# Reading mutations in a nanobody against a Parabacteroides core-binding domain protein

The target is a core-binding (CB) domain-containing protein from Parabacteroides.

Target sequence: MRNKDFCILMLEQEKQKRSNGDESTADLYRATRNHFATFVRERGKSGLLGDVTQDVVQEFIRYLKGKKLRVNSVNSYISNLRAMYNRACRGWKGRPEERPFEGMQLQR

Starting nanobody, numbered sequentially rather than by an antibody scheme: EVQLLESGGGEVQPGGSLRLSCAASGFTFSDYLMSWYRQAPGKQREWVSTIFDDVLIFYAESVKGRFTISRDNAKNTLYLQMSSLRAEDTAVYYCAKRRSYGLEFEGLDPDYWGQGTLVTVKP

Computed backbone of the complex, before any changes:
Amino acid sequence: MRNKDFCILMLEQEKQKRSNGDESTADLYRATRNHFATFVRERGKSGLLGDVTQDVVQEFIRYLKGKKLRVNSVNSYISNLRAMYNRACRGWKGRPEERPFEGMQLQR
Amino acid sequence: EVQLLESGGGEVQPGGSLRLSCAASGFTFSDYLMSWYRQAPGKQREWVSTIFDDVLIFYAESVKGRFTISRDNAKNTLYLQMSSLRAEDTAVYYCAKRRSYGLEFEGLDPDYWGQGTLVTVKP
């Protein structure tokens, strides 16, 4: 298996949810993908799945908090990013040992 | 039937600009990632740029900052604005469509290609 761009893998999951009639989840996945893709481009990050480290996730959280977003919206984006990351990594034998979301707690 | 028709190639001097177009038909254009590839004489085809929408856009390092990919979904047309052209950009440029969203970790290799349009940058 090849290390692939995370935003493309998120797009695949978004399309799958929409094709199954789960429009609200698909919309949330799209919003999460758009925020992450914009962050990756603006901060010069690698978008590859294997380059999503704990530091990248923490920086993304700070990036989202720097926008005028409600706390619940930030929490939703991070929860969905985690879920989509874990799905994208399923069965990937070249997966890095680091768990970028381990120990993370969302604020209220 | 999927068709991809490139146009806009030609001869330019170093530092010049060209805009390539690709007219697409036979599929729902807005649903697919679209790419430009190029092939210089005697070399393998290489990836240049990919676009899905106004957010999900990628460039090869060799063209970043000089080339701009765009698409017009209402006109089913893919574009490549090339600026600051160099001799090493001389190649046949191909419009390409990725296969449908497949199983996880499938390759990003295109399933349909245009016939190409030649760009020649004089030495």
């Amino acid at each position: 298996m090849r290390n692939k761009d995370f935003c493309i893998l998120m797009l695949e999951q978004e399309k799958q949810k929409r094709s199954n009639g789960d429009e609200s989840t698909a919309d949330l996945y799209r919003a999460t993908r758009n925020h992450f893709a914009t962050f990756v481009r603006e901060r010069g990050k690698s978008g590859l799945l294997g380059d999503v480290t704990q530091d990248v996730v923490q920086e993304f959280i700070r990036y989202l908090k720097g926008k005028k977003l409600r706390v619940n919206s930030v929490n939703s984006y991070i929860s969905n990013l985690r879920a989509m990351y874990n799905r994208a990594c399923r069965g990937w034998k070249g997966r890095p040992e680091e768990r970028p979301f381990e120990g993370m707690q969302l604020q209220r | 039937e999927v068709q991809l028709l490139e146009s806009g190639g030609g001869e330019v001097q170093p530092g010049g600009s060209l805009r390539l177009s690709c007219a697409a038909s036979g599929f729902t254009f807005s649903d697919y990632l679209m790419s430009w590839y190029r092939q210089a004489p005697g070399k393998q085809r290489e990836w240049v740029s990919t676009i899905f929408d106004d957010v999900l856009i990628f460039y090869a390092e060799s063209v970043k900052g000089r080339f701009t990919i765009s698409r017009d979904n209402a006109k089913n047309t893919l574009y490549l604005q090339m600026s600051s052209l160099r001799a090493e950009d001389t190649a046949v440029y191909y419009c390409a469509k990725r296969r449908s969203y497949g199983l996880e970790f499938e390759g990003l290799d295109p399933d349909y290609w245009g016939q190409g349009t030649l760009v020649t940058v004089k030495p």

All structures and outcomes here are computed predictions, plausible but untested by experiment.

## F52Y

The starting design is our incumbent, the design to beat. Its F52, in CDR2, rests against target L11 and K15. Should F52Y go into the affinity-maturation round?

Prediction: Yes; it seems to boost binding.

Y52 keeps both contacts and adds a hydrogen bond to K15, while binder L56 gains contact with target I8. Tyrosine probably suits this spot because its ring covers the leucine while its hydroxyl offers the lysine a polar partner. The mutation is carried forward.

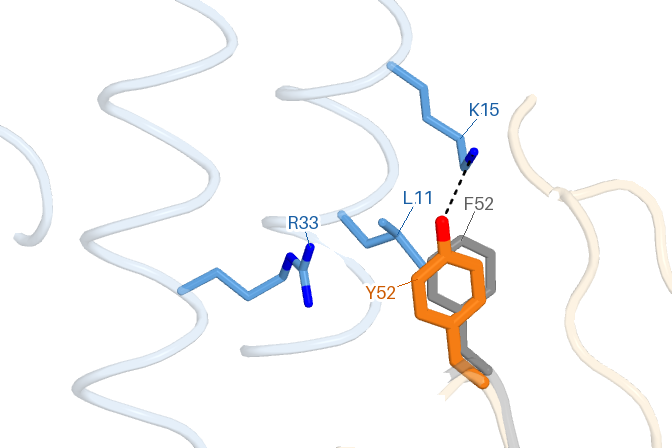
F52Y beside target L11, K15 and R33, with the old side chain gray, the new one orange and target residues blue. These views use one predicted model apiece and draw its polar contacts as dashes; only those that persist from model to model count as bonds in the text.

## F105L

In CDR3, the incumbent's F105 only grazes target K4. Is F105L harmful or helpful to the complex?

Prediction: Helpful, and this variant becomes the incumbent.

L105 makes no lasting contact with the target, so the contacts do not explain the gain. Perhaps the loop settles more easily without a bulky, little-used ring.

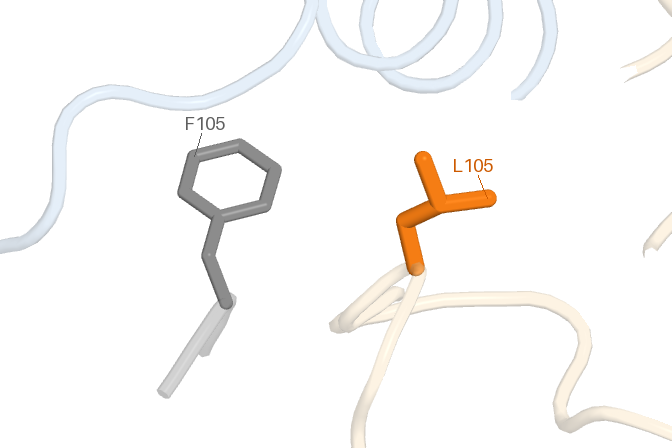
F105L, with the old binder laid onto the new pose.

## D54N and F58Y

In CDR2, binder D54 makes a backbone hydrogen bond to target R41, and F58 lies against target D5 and I8. What is your verdict on D54N with F58Y: a help, a hindrance, or neither?

Prediction: A help. Both mutations are carried forward.

N54 retains the backbone bond. Y58 preserves the ring's packing and adds a hydrogen bond to D5. A hydroxyl meeting a carboxylate is a plausible source of the gain, although the paired mutations cannot be credited separately.

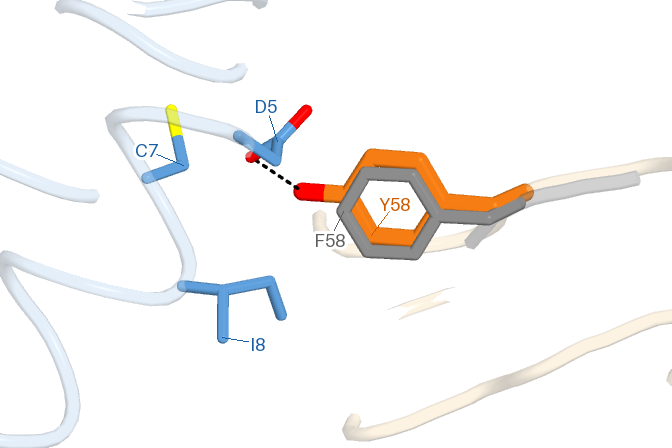
F58Y beside target D5, C7 and I8.

## S100R

Binder S100, in CDR3, lightly brushes target E12 and K15. Is there any binding benefit from S100R?

Prediction: None. It is a liability, and serine stays.

R100 finds no steady partner. Binder Y101 gains contact with target K15, but binder L103 loses target I8. Arginine could in principle pair with E12, yet its length and the nearby positive K15 may instead disturb the loop.

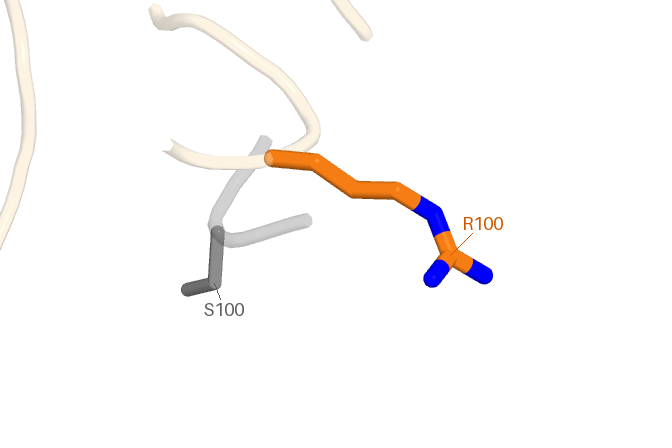
S100R, with the old binder superimposed on the new pose.

## Y101K and G102Y

In the incumbent's CDR3, Y101 just reaches target E12, and G102 makes a backbone hydrogen bond to the same glutamate. Does Y101K with G102Y improve binding, or is it a liability?

Prediction: It is a liability, so the incumbent stands.

K101 has no stable contact, and Y102 only skims E12. Binder E104 now makes a backbone bond to E12 and binder E106 forms a salt bridge with target R2, while binder L33 loses target L11. The loop appears to rearrange, possibly because it needs glycine's flexibility, though either mutation could be responsible.

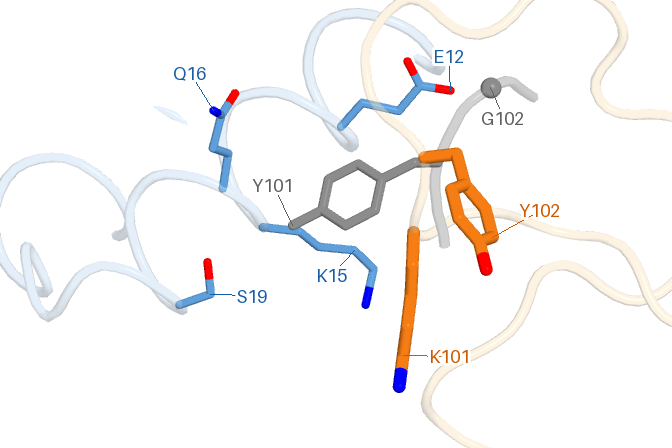
Y101K and G102Y beside target E12, K15, Q16 and S19.

## N54D and L103A

Binder N54 has a backbone hydrogen bond to target R41. In CDR3, L103 lies against target I8 and E12, with a backbone bond to E12. Should N54D and L103A go into the affinity-maturation round?

Prediction: Yes; together they seem to strengthen binding, and both are kept.

The restored D54 only grazes R41. A103 nestles against target K4, I8 and L9 and forms a backbone-to-backbone hydrogen bond with D5. Binder L105 also reaches I8, although binder L33 loses target L11 and binder G102 loses its bond to E12. The smaller alanine may let CDR3 sit closer to the start of the target helix, but its effect is not isolated from that of N54D.

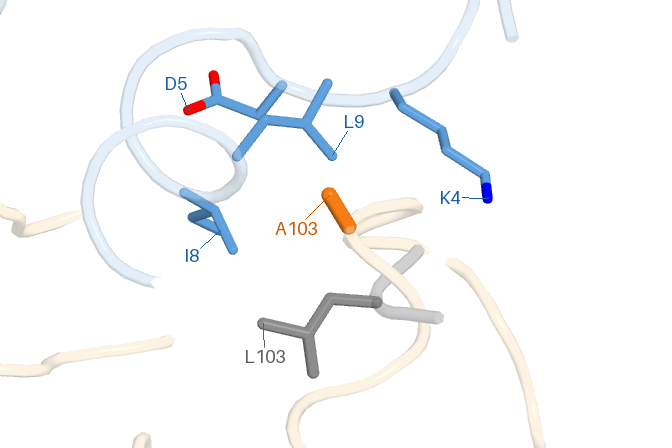
L103A beside target K4, D5, I8 and L9, with the old binder laid onto the new pose.

## Y58H and A103Y

Binder Y58 rests on target D5 and I8 and hydrogen-bonds to D5. Binder A103 sits among target K4, I8 and L9, bonded to the D5 backbone. Is Y58H with A103Y harmful or helpful to the complex?

Prediction: Very harmful. Neither mutation is kept.

H58 holds the hydrogen bond but loses the packing, and Y103 retains only I8. Elsewhere, binder L33 loses I8, and CDR2 shifts, gaining contacts with target I8, A37 and R41 while its L56 leaves target R33. A smaller ring at 58 may cover too little surface, and a large one at 103 may push the loop away.

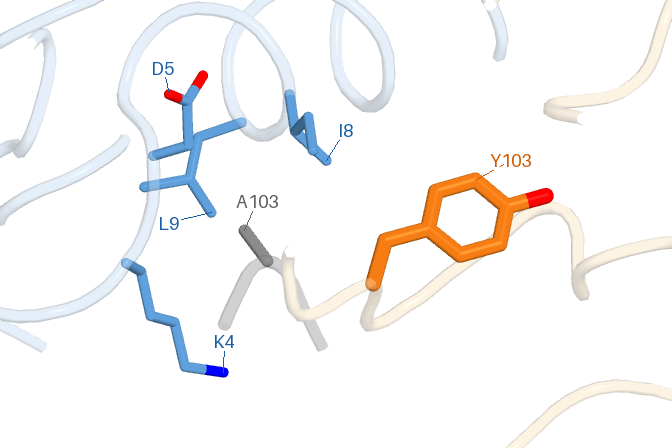
A103Y beside target K4, D5, I8 and L9.

## L56E

The incumbent's L56, in CDR2, leans on target L11 and R33. How would you judge L56E: a help, a hindrance, or neither for binding?

Prediction: A major hindrance. Leucine remains.

The variant cannot be placed reliably on the target, so there are no new contacts to read. Although R33 offers an opposite charge, glutamate would probably give up hydrophobic packing and pay to shed water beside L11.

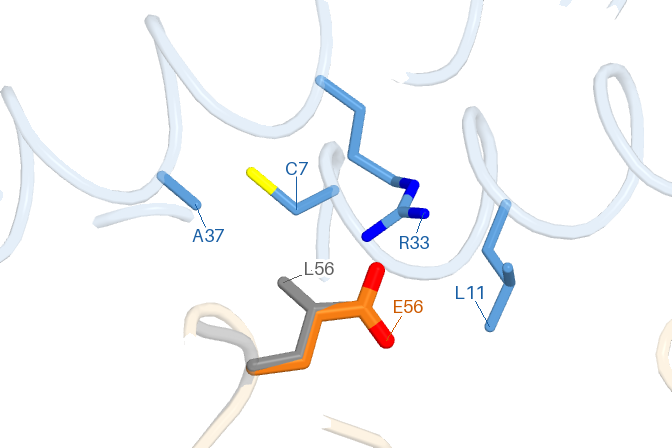
L56E laid onto the earlier design's pose, beside target C7, L11, R33 and A37.

## Y52H

Binder Y52 lies across target L11 and K15. Does Y52H bring any binding benefit?

Prediction: None. It weakens binding, and tyrosine is retained.

H52 still touches L11 but loses K15. The shorter, more polar ring seems unable to span both residues as phenylalanine and tyrosine do.

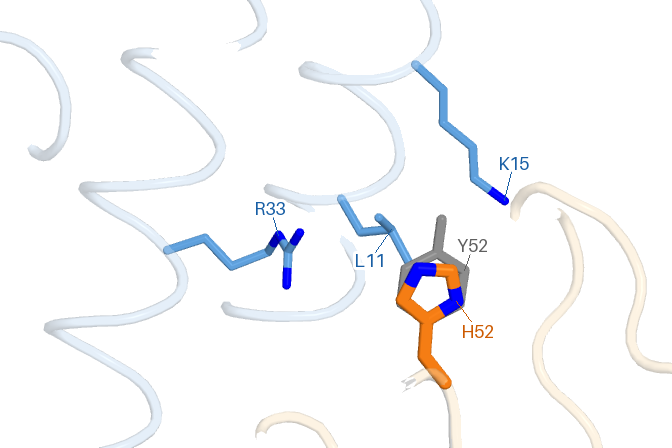
Y52H beside target L11, K15 and R33.

## Y52M and A103E

Binder Y52 covers target L11 and K15, while A103 fits against target K4, I8 and L9 and bonds to the D5 backbone. Does Y52M with A103E improve binding, or is it a liability?

Prediction: It is a severe liability, and the incumbent is unchanged.

No dependable pose emerges. Methionine lacks the flat aromatic face, and glutamate would bring extra bulk and a like charge near D5. Either or both could account for the result.

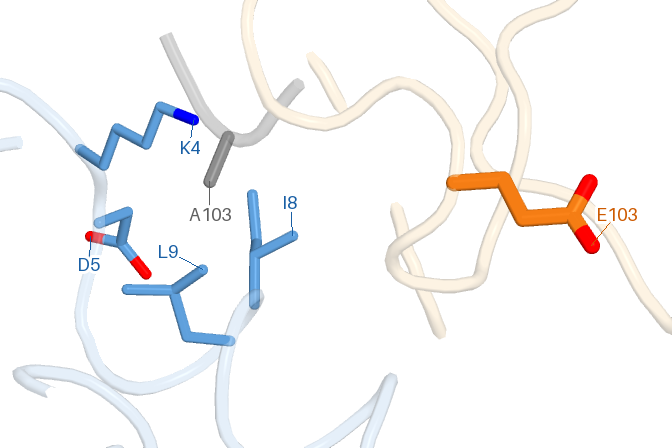
A103E laid onto the earlier design's pose, beside target K4, D5, I8 and L9.

## D53E and A103M

Binder D53, in CDR2, forms a salt bridge with target R33, and binder A103 is tucked against target K4, D5, I8 and L9. Should D53E and A103M enter the affinity-maturation round?

Prediction: No; they seem to undermine binding.

E53 bridges to both target R30 and R33, and binder E104 gains salt bridges with target R2 and K4. However, M103 merely brushes I8 and E12, without the backbone bond to D5, and binder L33 loses I8. The added charge pairs apparently fail to make up for the lost close fit, though each mutation's share is unknown.

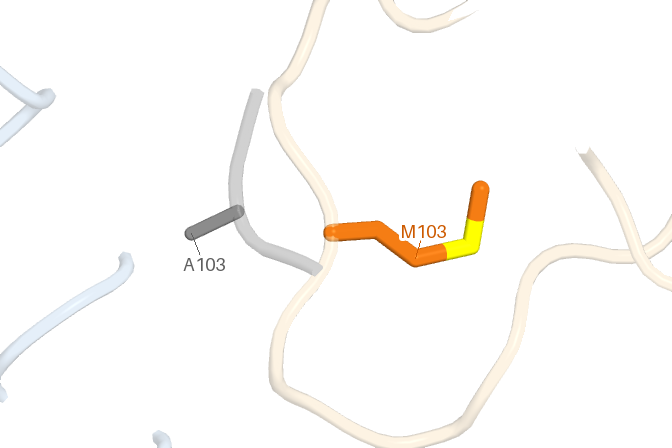
A103M, with the old binder superimposed on the new pose.

## L56Y

Binder L56 contacts target L11 and R33 with a compact, branched side chain. Is L56Y harmful or helpful to the complex?

Prediction: Strongly harmful, so L56 stays.

The modelled complex is too uncertain to interpret. Since tyrosine and glutamate both fare badly, this site probably needs leucine's size and shape as well as its nonpolar character.

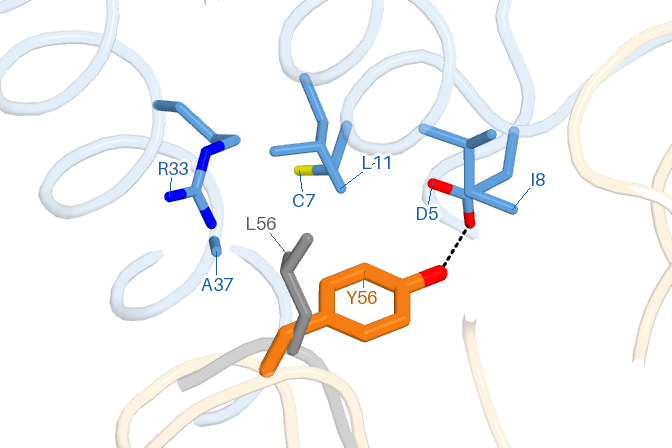
L56Y beside target D5, C7, I8, L11, R33 and A37.

## L33I and V55N

Binder L33, in CDR1, touches target I8, and binder V55, in CDR2, rests against target N34. What is your verdict on L33I with V55N: a help, a hindrance, or neither?

Prediction: A large hindrance. Both mutations are set aside.

The variant has no trustworthy placement on the target. Isoleucine branches closer to the backbone and may fit I8 less well, while asparagine replaces a small hydrophobic surface with a polar one. The two effects cannot be separated here.

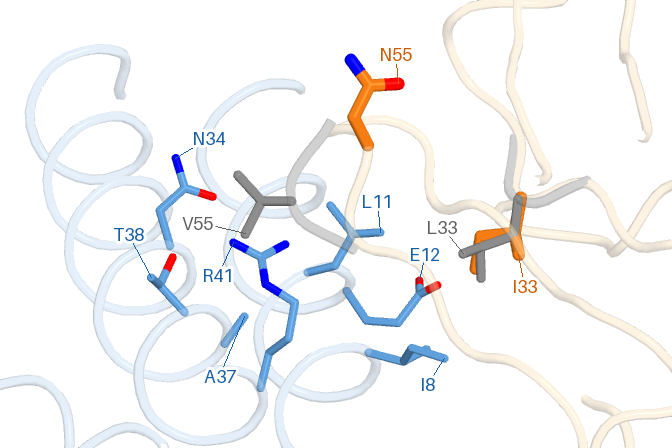
L33I and V55N laid onto the earlier design's pose, near target I8, L11, N34, A37 and R41.

## D53S

The incumbent's D53 pairs its negative charge with target R33. Is there any binding benefit from D53S?

Prediction: None. It is a serious liability, and aspartate stays.

S53 makes no persistent contact. Binder V55 also loses target N34, and binder A103 loses both target I8 and its backbone bond to D5. That one mutation loosens two loops suggests the salt bridge helps position the whole nanobody.

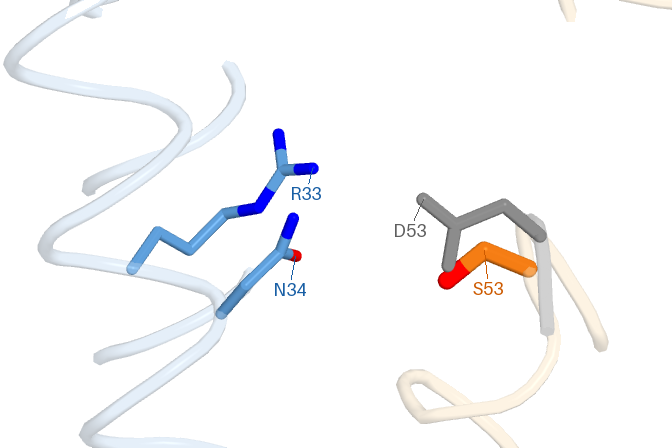
D53S beside target R33 and N34.

## L33W and D53Y

Binder L33 sits against target I8, while binder D53 holds the salt bridge to target R33. Does L33W with D53Y improve binding, or is it a liability?

Prediction: It is a major liability, and the incumbent holds.

No convincing complex is modelled. Losing the charge at 53 could be enough, judging by D53S, and tryptophan may also crowd I8.

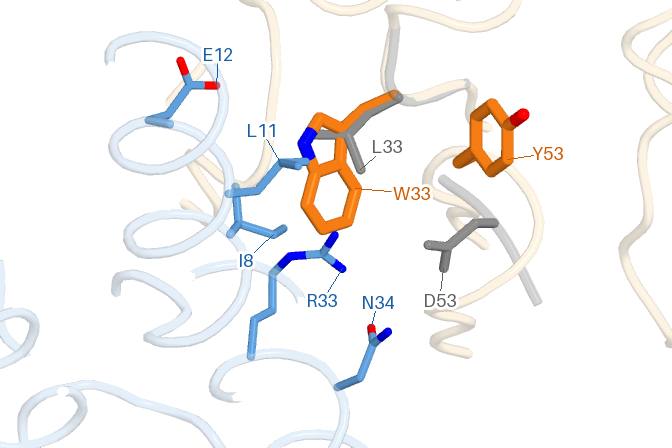
L33W and D53Y laid onto the earlier design's pose, near target I8, L11, E12, R33 and N34.

## E104G

In CDR3, binder E104 lies alongside target K4. Should E104G go into the affinity-maturation round?

Prediction: No; it seems to undermine binding sharply.

G104 has no steady contact. Binder L33 loses target I8, binder V55 loses target N34, and the backbone bond from binder A103 to target D5 disappears. Glycine removes an acidic side chain beside a lysine and adds flexibility, which may unseat CDR3 and with it the other loops.

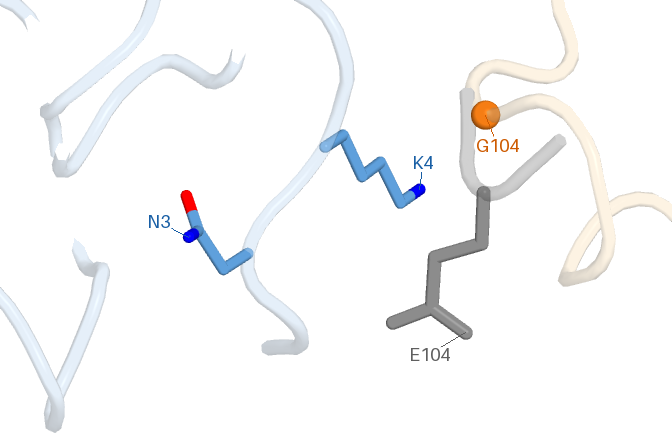
E104G beside target N3 and K4.

## The resulting design and what the target wants

The best design is the incumbent formed by N54D and L103A. It differs from the start by F52Y, F58Y, L103A and F105L, has a confidently modelled interface, and is predicted to bind far better.

Final sequence: EVQLLESGGGEVQPGGSLRLSCAASGFTFSDYLMSWYRQAPGKQREWVSTIYDDVLIYYAESVKGRFTISRDNAKNTLYLQMSSLRAEDTAVYYCAKRRSYGAELEGLDPDYWGQGTLVTVKP

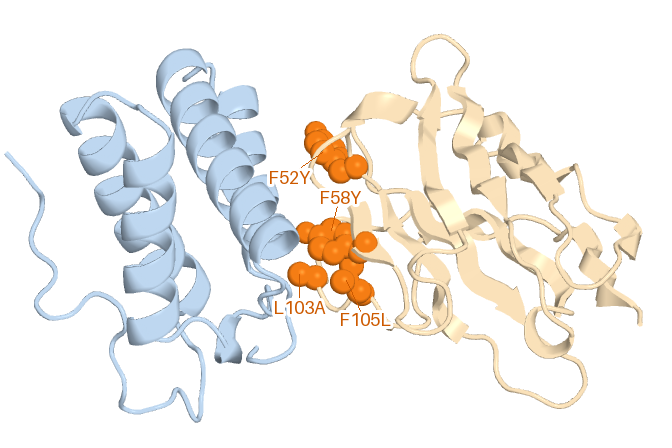
The whole final complex, with the target pale blue, the binder pale orange and side chains that differ from the start as orange spheres.

The predictions favor a binder that covers target I8 and L11 with closely fitting hydrophobic groups. Binder L33, Y58, A103 and L105 gather around I8, while Y52 and L56 cover L11. Tyrosine is favored at 52, where it also reaches target K15, and appears to suit 58, where it hydrogen-bonds to target D5.

Around that patch, they favor an acid at binder 53 for target R33, valine at 55 against target N34, and glutamate at 104 beside target K4. A small residue at binder 103 appears to let its backbone meet that of target D5, and binder D31 adds a backbone hydrogen bond to target K15.

They argue against charge or a large ring at binder 56, histidine at 52, arginine at 100, and removing the acids at 53 or 104. Bulk at 102 or 103 and changes at 33 or 55 also look unfavorable, though only from paired mutations. Extra salt bridges are not expected to help when they come at the cost of the close fit around target I8 and L11.